Interviewer: The target is a gamma-butyrobetaine hydroxylase-like N-terminal domain-containing protein from Gammaproteobacteria: MDAPSALRNSRSETVLRLEWADGERQALSHARLRGACPCAQCKAARLRGVIATVDPDVRLERIALQGYGVQLVFSDGHERGIYPWDYLRELGGTP

The starting binder is an antibody Fv: VH: EVQLVESGGGLVKPGGSLKLSCAASGFTVGSSRMSWVRQSPEKRLEWVATILSIIGFLYYPDSVKGRFTISRDNAKNTLYLQMSSLRSDDTAIYYCTRNSKYYHYFAYWGQGTILTVSS VL: DIVVTQSPKFMSTSAGDRVSITCKARQDVPYSLNWYQQKPGQSPKLLIYRASNRFTGVPDRFTGSGSGTDFTLTISSVQSEDVADYFCQQNYQGTSTFGAGTKLELK

Co-folded model of the target and the binder:
């Protein structure tokens, strides 16, 4: 999966904006991204049926490029998630 | 060849419950984005549930949220829709669908199964 | 919900004619507009995705166009097998709403 043609974090709107090569534009809220963290710890919690309440005020503070995706660092200190481009595109194309 | 075959429809009284099944072949349900879409007797189409392929998040419109649950059994390659607190306006043909990989549009449809909610 | 409005509700035409069906979204939905065909007694089938892309097996006479709020499905030369209901559907930002449908008949 190719990287987006544009990736912009808006702290004031609390959204991560993506534009893909085919012109599709997506906006993912910081809270939604935090709740969808694909790290092993978050996956295990969801599989056990533990519904973690995501702080609606959580902010995406830092983005680190990882070739086939991004590491997202959040204001709650959570930084373990690496979000592949394919994963982000799926999230942005659904409710 | 992608095939989707729904079953489990029938006549149910208001307030009742029913579970629909969708047997899939030609692809893997557990790695696919799957949805249920219903069509009323007036031919109005309405999306009612989605399960994501990657992490299995579940999404519903407000009209069925809290009453309907989408699920899957990967060993049987089968999608389900558990419906409860049924109302007369839930009467419809229910279609199992496979979404496109990235977008919330419905690329493949089964033949549908009929739910009638009537006293 | 993002309301989409189809027109016309009914269309009676002759074989070989060019017909157009429109879909208007009440909000901007860039290219997130799809078209479905439902022949009598059948389930819906995807025709056009992302405004203008024909799905696998869809004849060239079906063309989708538009962006933003205004979208058109055009059938350049109607065939007898095109007698069906046609539905638009928006999927902007993961939402989903369908138009009320357009019934195409031949004279």
């Amino acid at each position: 999966m190719d990287a987006p043609s544009a990736l912009r974090n808006s702290r004031s709107e609390t959204v991560l904006r993506l534009e893909w090569a085919d012109g599709e534009r997506q906006a993912l809220s910081h809270a939604r991204l935090r709740g969808a963290c694909p790290c092993a710890q978050c996956k295990a919690a969801r599989l056990r049926g533990v519904i973690a309440t995501v702080d609606p005020d959580v902010r995406l503070e830092r983005i680190a490029l990882q070739g086939y995706g991004v590491q997202l660092v959040f204001s709650d200190g959570h930084e373990r998630g690496i979000y592949p481009w394919d994963y982000l595109r799926e999230l942005g194309g659904t409710p | 060849e992608v095939q989707l075959v729904e079953s489990g429809g029938g006549l149910v009284k208001p307030g009742g419950s029913l579970k629909l099944s969708c047997a899939a072949s030609g692809f893997t349900v557990g790695s696919s984005r799957m949805s249920w879409v219903r069509q009323s007797p007036e031919k109005r189409l309405e999306w009612v549930a989605t399960i994501l392929s990657i992490i299995g998040f579940l999404y519903y419109p407000d009209s069925v949220k809290g009453r309907f649950t989408i699920s899957r059994d990967n060993a049987k390659n089968t999608l389900y829709l558990q419906m409860s607190s049924l109302r007369s306006d839930d009467t419809a043909i229910y279609y199992c669908t496979r979404n496109s990989k990235y977008y919330h549009y419905f690329a493949y449809w089964g033949q549908g199964t009929i739910l009638t909610v009537s006293s | 919900d993002i309301v989409v409005t189809q027109s016309p509700k009914f269309m009676s035409t002759s074989a070989g004619d060019r017909v157009s069906i429109t879909c208007k979204a009440r909000q901007d939905v860039p290219y997130s507009l799809n078209w479905y065909q439902q022949k009598p007694g059948q389930s819906p089938k995807l025709l056009i995705y992302r405004a203008s892309n024909r799905f696998t097996g869809v004849p060239d006479r079906f063309t989708g166009s538009g962006s933003g709020t205004d979208f058109t499905l055009t059938i350049s030369s109607v065939q007898s097998e095109d007698v069906a209901d046609y539905f638009c559907q928006q999927n902007y930002q993961g939402t989903s709403t369908f138009g009320a449908g357009t019934k195409l008949e031949l004279k």

Where do they meet?

Designer: Mainly at a target helix carrying Asp86, Tyr87, Arg89, Glu90 and Leu91, and the tail ending in Pro95. Binder residues are marked HC or LC for heavy or light chain, numbered sequentially along each; unmarked residues are the target's. HC Arg33, HC Lys101 and LC Arg50 form salt bridges with Glu90, Asp86 and Glu24, respectively. All structures and binding effects here are computed rather than measured, and may be mistaken.

Interviewer: Would HC F57V/Y103G be a gain or a loss for binding?

Designer: A predicted loss. HC Phe57 rests against target Ala36, Arg46 and Leu91, while HC Tyr103 hydrogen-bonds to Asp22 and Arg89. With both rings removed, the design has no reliable placement, and the two substitutions' effects can't be separated.

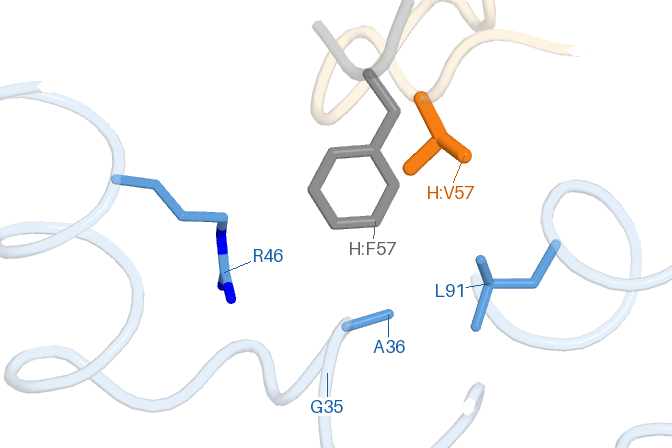
HC F57V near target Ala36, Arg46 and Leu91, with the old side chain gray, the new one orange and target residues blue. Throughout, dashed lines are the polar contacts of just the one model drawn; the discussion ignores those that don't recur across predictions.

Interviewer: Give me a call on HC Y59I: keep, cut, or indifferent?

Designer: Keep; predicted binding improves greatly. In CDR-H2, tyrosine against target Pro95 becomes isoleucine against Thr94. HC Ile55 gains Pro84 and HC Phe57 gains Gly35 and Tyr87, though some other contacts go. The smaller side chain may let the loop settle more snugly. This design becomes the incumbent, the base for further substitutions.

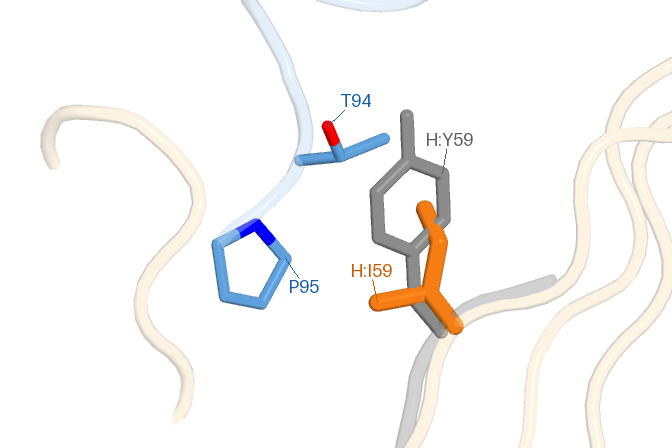
HC Y59I beside target Thr94 and Pro95, with the old binder laid onto the new pose.

Interviewer: Does HC I54S/I59Y with LC S96T make the binder less effective?

Designer: No; about equally effective in the prediction, so the incumbent stays. Restored HC Tyr59 hydrogen-bonds to target Thr94 and meets Pro95, while the other substituted positions make no lasting contact. New hydrogen bonds elsewhere, to Asp22 and Glu24, may offset HC Ile55 losing Pro38 and Pro84.

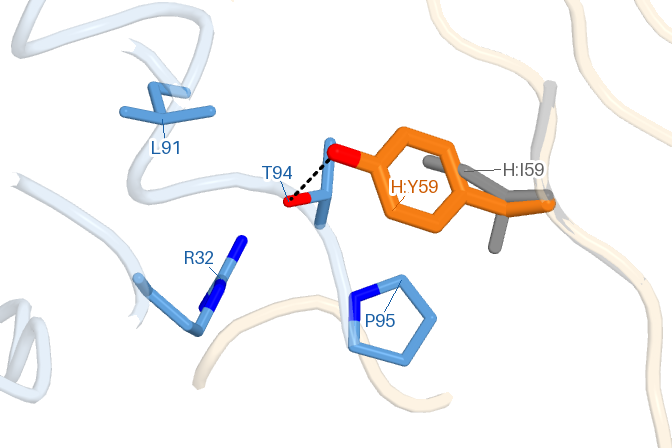
HC I59Y beside target Thr94 and Pro95, with the old binder laid onto the new pose.

Interviewer: Does HC S53F/H104Y with LC G94M reduce affinity?

Designer: Yes, predicted affinity falls sharply, and no dependable complex emerges. HC Ser53 holds target Glu90 through backbone and side-chain hydrogen bonds, and phenylalanine lacks the hydroxyl. The other two positions only graze the target's tail in the incumbent. All three grow, so crowding may contribute.

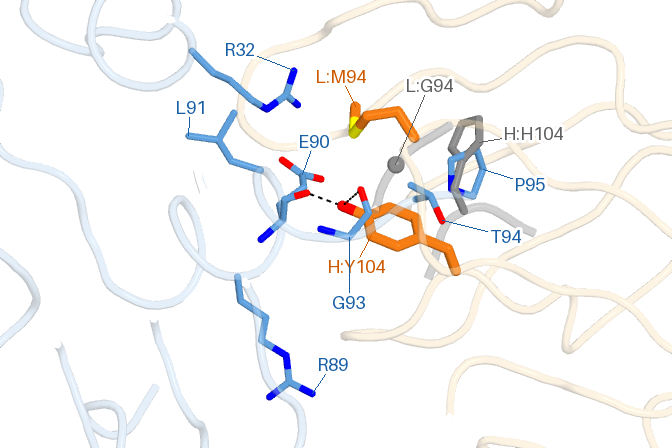
LC G94M and HC H104Y near target Arg32, Glu90, Gly93 and Pro95.

Interviewer: Is HC F57P a gain or a loss?

Designer: A computed loss. Proline keeps target Ala36 and Arg46 but gives up Gly35, Tyr87 and Leu91, and HC Ile55 slips off Pro38 and Pro84. A broad aromatic ring seems to span this patch better than proline, which also constrains the backbone.

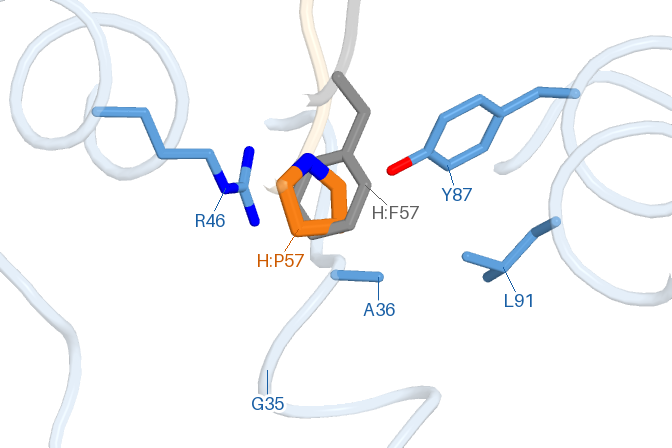
HC F57P among target Gly35, Ala36, Arg46, Tyr87 and Leu91.

Interviewer: Your call on HC H104G: keep, cut, or indifferent?

Designer: Cut; modelled binding worsens. Histidine and glycine both merely brush target Gly93, and HC Ile55 loses Pro84, so the contacts explain little. Glycine might leave CDR-H3 too flexible.

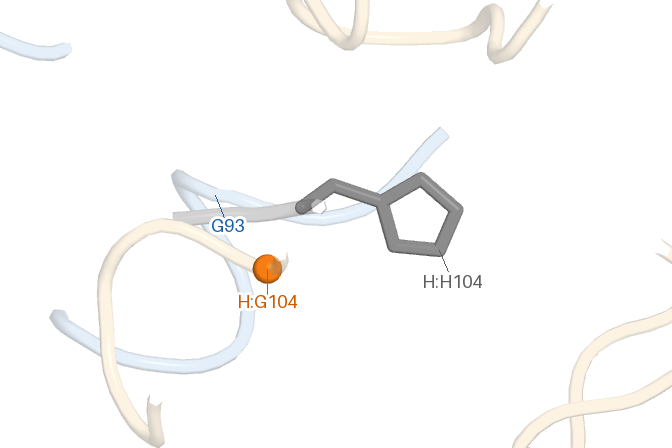
HC H104G near target Gly93.

Interviewer: Does HC R33H/Y102E with LC R50N render the binder less effective?

Designer: Yes, far less effective by prediction, with no trustworthy pose. HC Arg33 hydrogen-bonds to the backbone of target Glu90 and Gly93, LC Arg50 pairs with Glu24, and HC Tyr102 bonds to Asp86. Removing two positive charges and adding a negative one probably suits this acidic surface poorly.

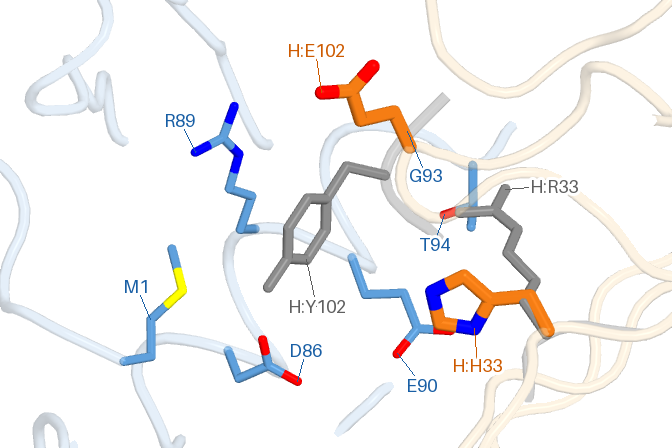
HC R33H/Y102E near target Asp86, Arg89, Glu90 and Gly93, with the variant laid onto the earlier pose.

Interviewer: Does HC R33H/L52P/I59P lower affinity?

Designer: Yes, expected affinity drops steeply, and the binding arrangement becomes uncertain. Besides replacing HC Arg33, this design removes HC Leu52, which lies against target Glu90, Leu91 and Thr94, and HC Ile59, which meets Thr94. Two prolines could also distort CDR-H2, but no single cause is isolated.

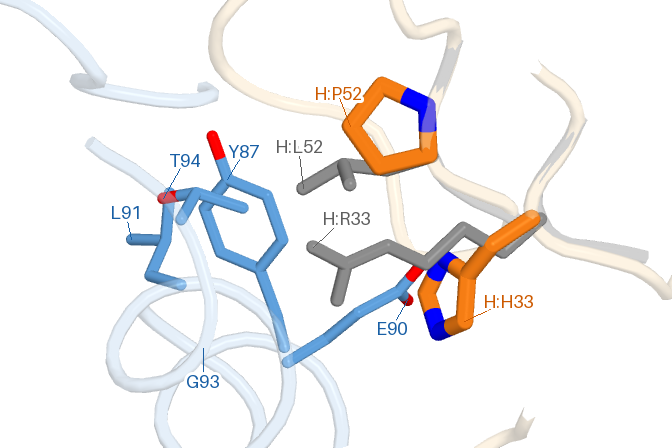
HC R33H/L52P near target Glu90, Leu91 and Thr94, with the variant laid onto the earlier pose.

Interviewer: Would HC I55V/F57H/Y103K be a gain or a loss?

Designer: A large predicted loss, leaving no clear placement. In the incumbent, HC Ile55 and HC Phe57 cover a largely nonpolar target patch including Ala36, Pro38 and Tyr87, which valine and histidine may fill less well. Lysine replacing HC Tyr103 might seem suited to nearby Glu24, but doesn't rescue the combination.

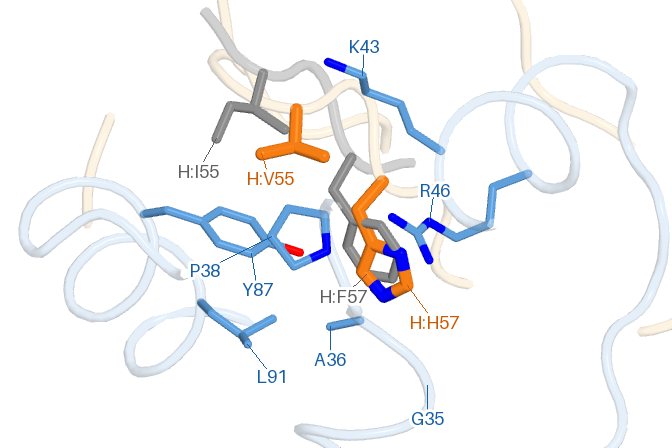
HC I55V/F57H near target Ala36, Pro38, Arg46 and Tyr87.

Interviewer: HC L52N/S53K with LC G94Q: keep, cut, or indifferent?

Designer: Cut; computed binding is much worse and the pose unresolved. The design replaces both the leucine lying against target Glu90 and the serine bonding to it. Lysine complements the charge but may be too long there. The LC substitution, beside the target's tail, can't be judged separately.

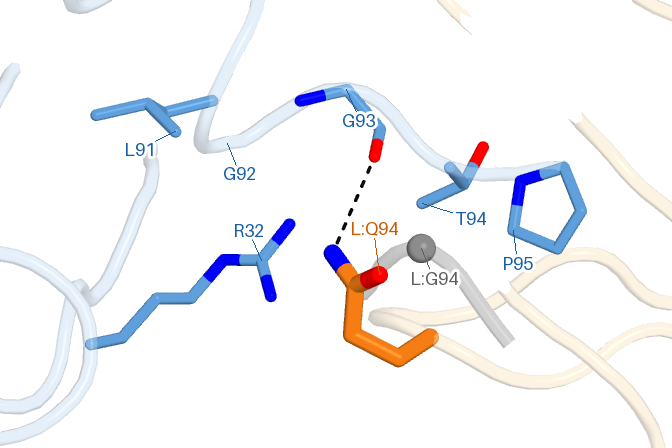
LC G94Q near target Arg32, Gly93, Thr94 and Pro95.

Interviewer: Is the binder less effective with HC F57I/I59Y/F106L?

Designer: Yes, predicted to be far less effective, without a convincing complex. The HC Phe57 ring again leaves its patch around target Ala36 and Tyr87, while HC Ile59 reverts beside Thr94. HC Phe106 has no persistent target contact, so any effect there is probably indirect.

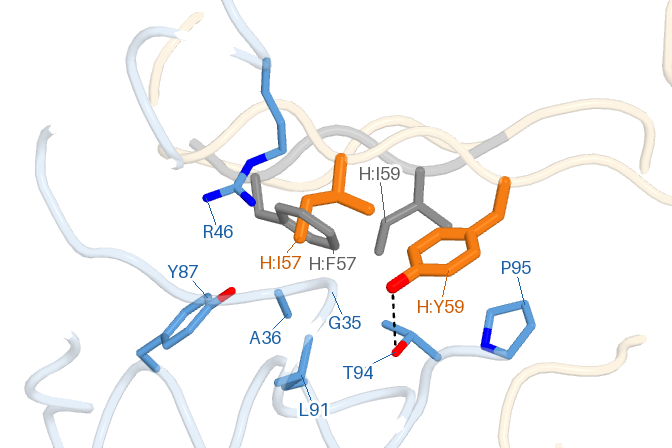
HC F57I/I59Y near target Ala36, Arg46, Tyr87, Thr94 and Pro95.

Interviewer: Does HC I55Q with LC V29N reduce affinity?

Designer: No, predicted affinity increases, and both substitutions enter the incumbent. HC Gln55 retains target Pro38 and Tyr87, though not Pro84; its methylene groups can offer nonpolar contact despite the polar tip. HC Arg33 gains a salt bridge to Glu90, and HC Phe57 reaches Arg32. LC position 29 makes no stable contact either way, but could contribute indirectly.

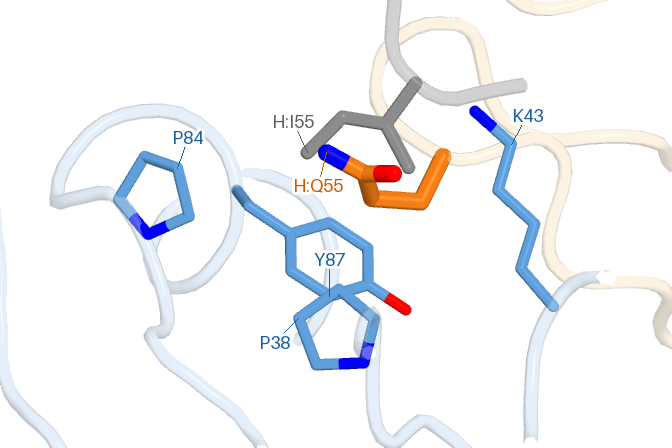
HC I55Q among target Pro38, Lys43, Pro84 and Tyr87.

Interviewer: Gain or loss for HC Y102D?

Designer: A large modelled loss. This CDR-H3 tyrosine lies along target Asp86, Arg89 and Glu90 and hydrogen-bonds to Asp86. Aspartate only skims Gly93, the pose shifts, and HC Lys101 loses its salt bridge to Asp86. Lost ring contact and repulsion between acids are both likely causes.

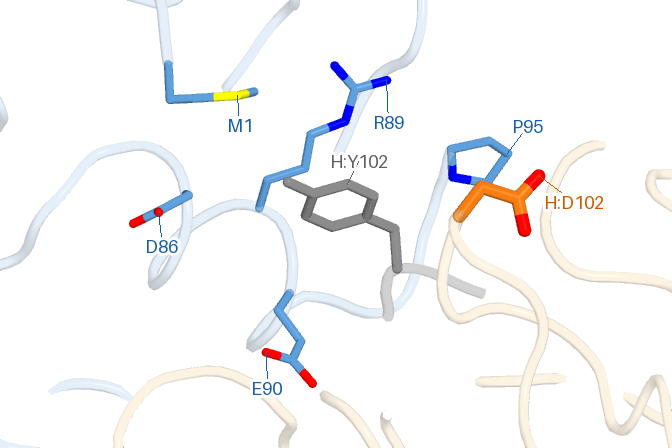
HC Y102D near target Asp86, Arg89 and Glu90.

Interviewer: Give me a call on HC Y103G with LC T95R.

Designer: Cut; predicted binding weakens. HC Tyr103 leans on target Glu24 and hydrogen-bonds to Arg89, and glycine does neither. LC position 95 hardly reaches Pro95 before or after. The binder shifts and HC Arg33 loses some of its hold on Glu90, suggesting the tyrosine may help set the orientation.

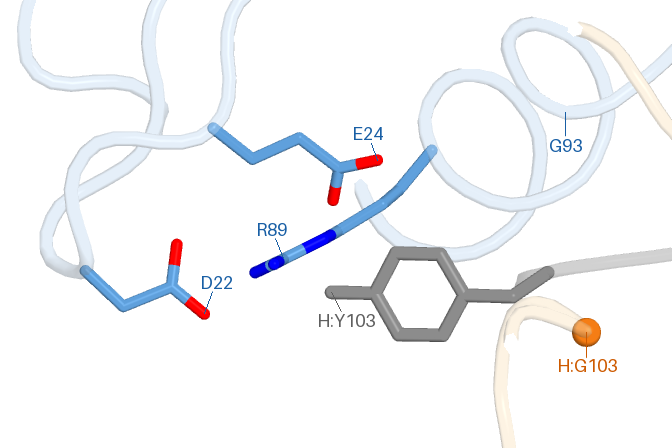
HC Y103G near target Asp22, Glu24 and Arg89.

Interviewer: Does HC Q55V/Y102G/H104R leave the binder less effective?

Designer: Yes, far less effective as computed, with no reliable pose. The design alters HC Gln55 at target Pro38 and Tyr87, HC His104 at Pro95, and HC Tyr102 along the helix. Losing that ring is a plausible cause, though the other substitutions may matter too.

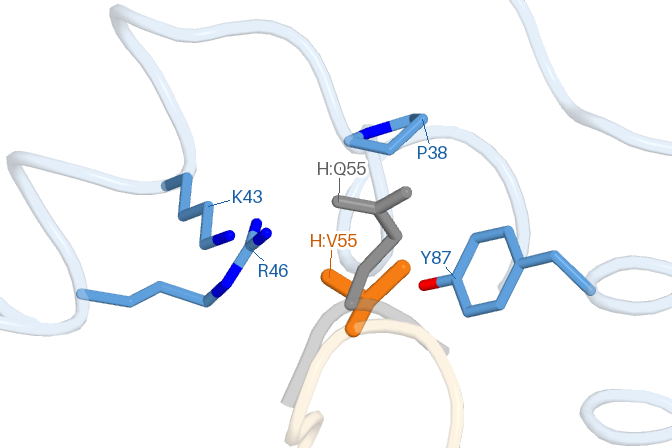
HC Q55V near target Pro38, Lys43, Arg46 and Tyr87.

Interviewer: Does affinity decline with HC L52A/Y102M plus LC G94L?

Designer: Yes, modelled affinity declines greatly, and placement is uncertain. Alanine probably can't match leucine's reach to target Glu90, Leu91 and Thr94, and methionine lacks tyrosine's hydroxyl for Asp86. LC Leu94 adds bulk where glycine grazes Pro95. Their shares of the loss are unknown.

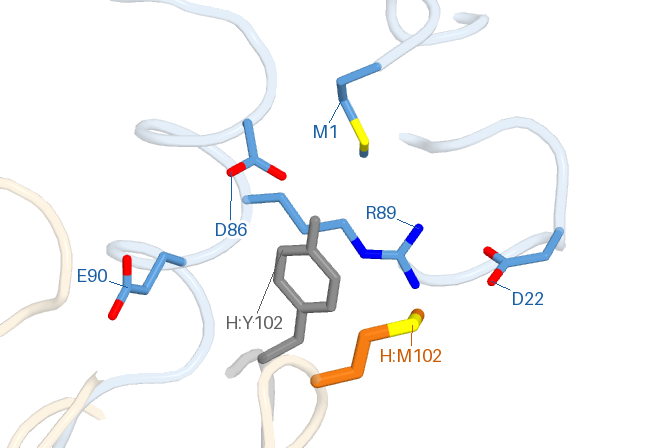
HC Y102M near target Asp86, Arg89 and Glu90, with the variant laid onto the earlier pose.

Interviewer: Would HC K101N be a gain or a loss?

Designer: A large predicted loss. Lysine forms a salt bridge with target Asp86 and rests against Glu90; the shorter, neutral asparagine scarcely reaches Glu90. Neighboring HC Tyr102 also loses Asp86, so the lysine seems to provide both charge pairing and support for that ring's position.

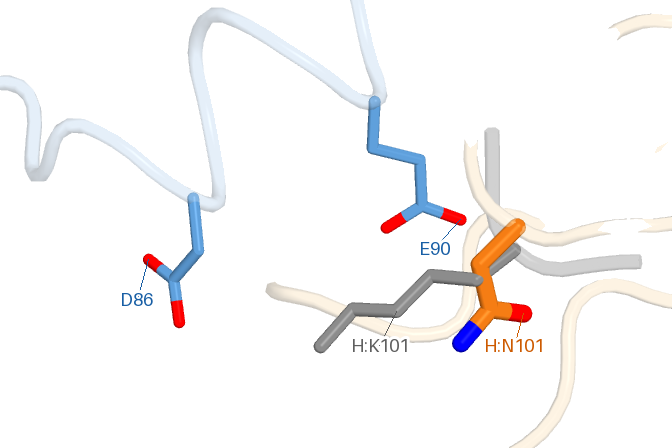
HC K101N beside target Asp86 and Glu90.

Interviewer: Keep, cut, or indifferent on HC I54S with LC Q93N/G94D?

Designer: Keep; predicted binding improves, making this the incumbent. Where isoleucine has no lasting contact, HC Ser54 hydrogen-bonds to target Asp86 and Glu90 and meets Tyr87. The CDR-L3 positions go from brushing Pro95 to engaging Arg32, LC Asn93 by a hydrogen bond and LC Asp94 by a salt bridge. The pose shifts, and HC Trp47 loses Pro95. HC I54S makes no such bonds in the earlier design containing it, so its role appears to depend on context, and credit belongs to the set.

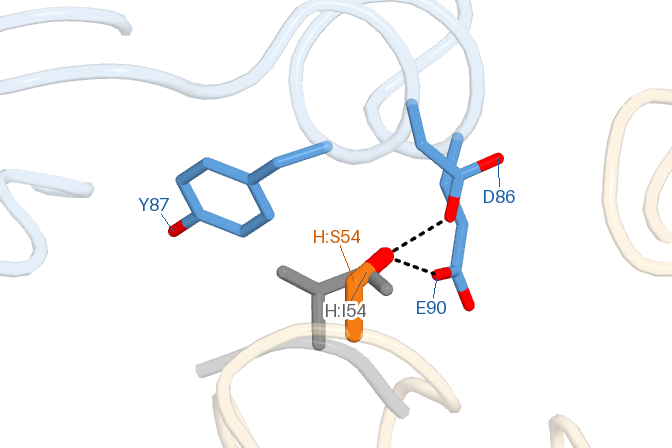
HC I54S beside target Asp86, Tyr87 and Glu90.

Interviewer: Which design is best overall?

Designer: That one, carrying HC I54S/I55Q/Y59I and LC V29N/Q93N/G94D. It has a confidently modelled interface and is predicted to bind far better than the start: VH: EVQLVESGGGLVKPGGSLKLSCAASGFTVGSSRMSWVRQSPEKRLEWVATILSSQGFLIYPDSVKGRFTISRDNAKNTLYLQMSSLRSDDTAIYYCTRNSKYYHYFAYWGQGTILTVSS VL: DIVVTQSPKFMSTSAGDRVSITCKARQDNPYSLNWYQQKPGQSPKLLIYRASNRFTGVPDRFTGSGSGTDFTLTISSVQSEDVADYFCQQNYNDTSTFGAGTKLELK

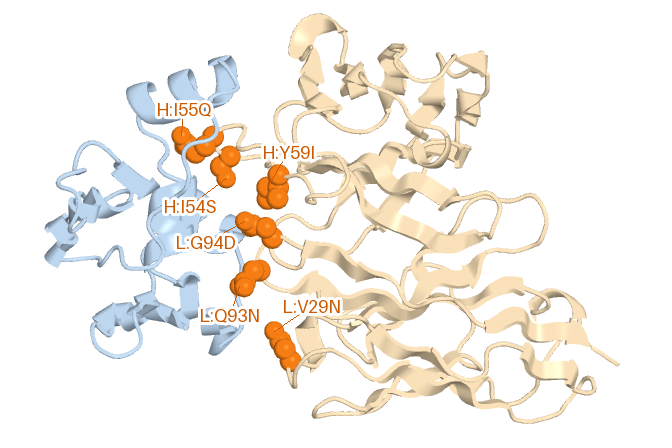
The whole final complex, with the target pale blue, the binder pale orange and side chains that differ from the start as orange spheres.

Interviewer: What does this target want from a binder?

Designer: The predictions favor positive charges and hydrogen-bond donors around target Asp86 and Glu90: HC Arg33 and HC Lys101 for salt bridges, small hydroxyls at HC Ser53 and HC Ser54, and HC Tyr102 along the helix. They favor nonpolar cover near Tyr87 from HC Leu52 and aromatic HC Phe57, with HC Gln55 lying against Pro38 and Pro84 while bonding to Lys43. At the edges, HC Tyr103 and LC Arg50 suit Glu24, and LC Asn93 and LC Asp94 suit Arg32. Isoleucine at HC 59 helps greatly as a single substitution, though tyrosine holds level in one combination.

They disfavor an acid at HC 102, losing the HC Lys101 charge, proline at HC 57 and glycine at HC 104. Less certainly, because the evidence comes from combined substitutions, they argue against bulk at HC 53 and against replacing HC Arg33, HC Leu52 or HC Tyr103.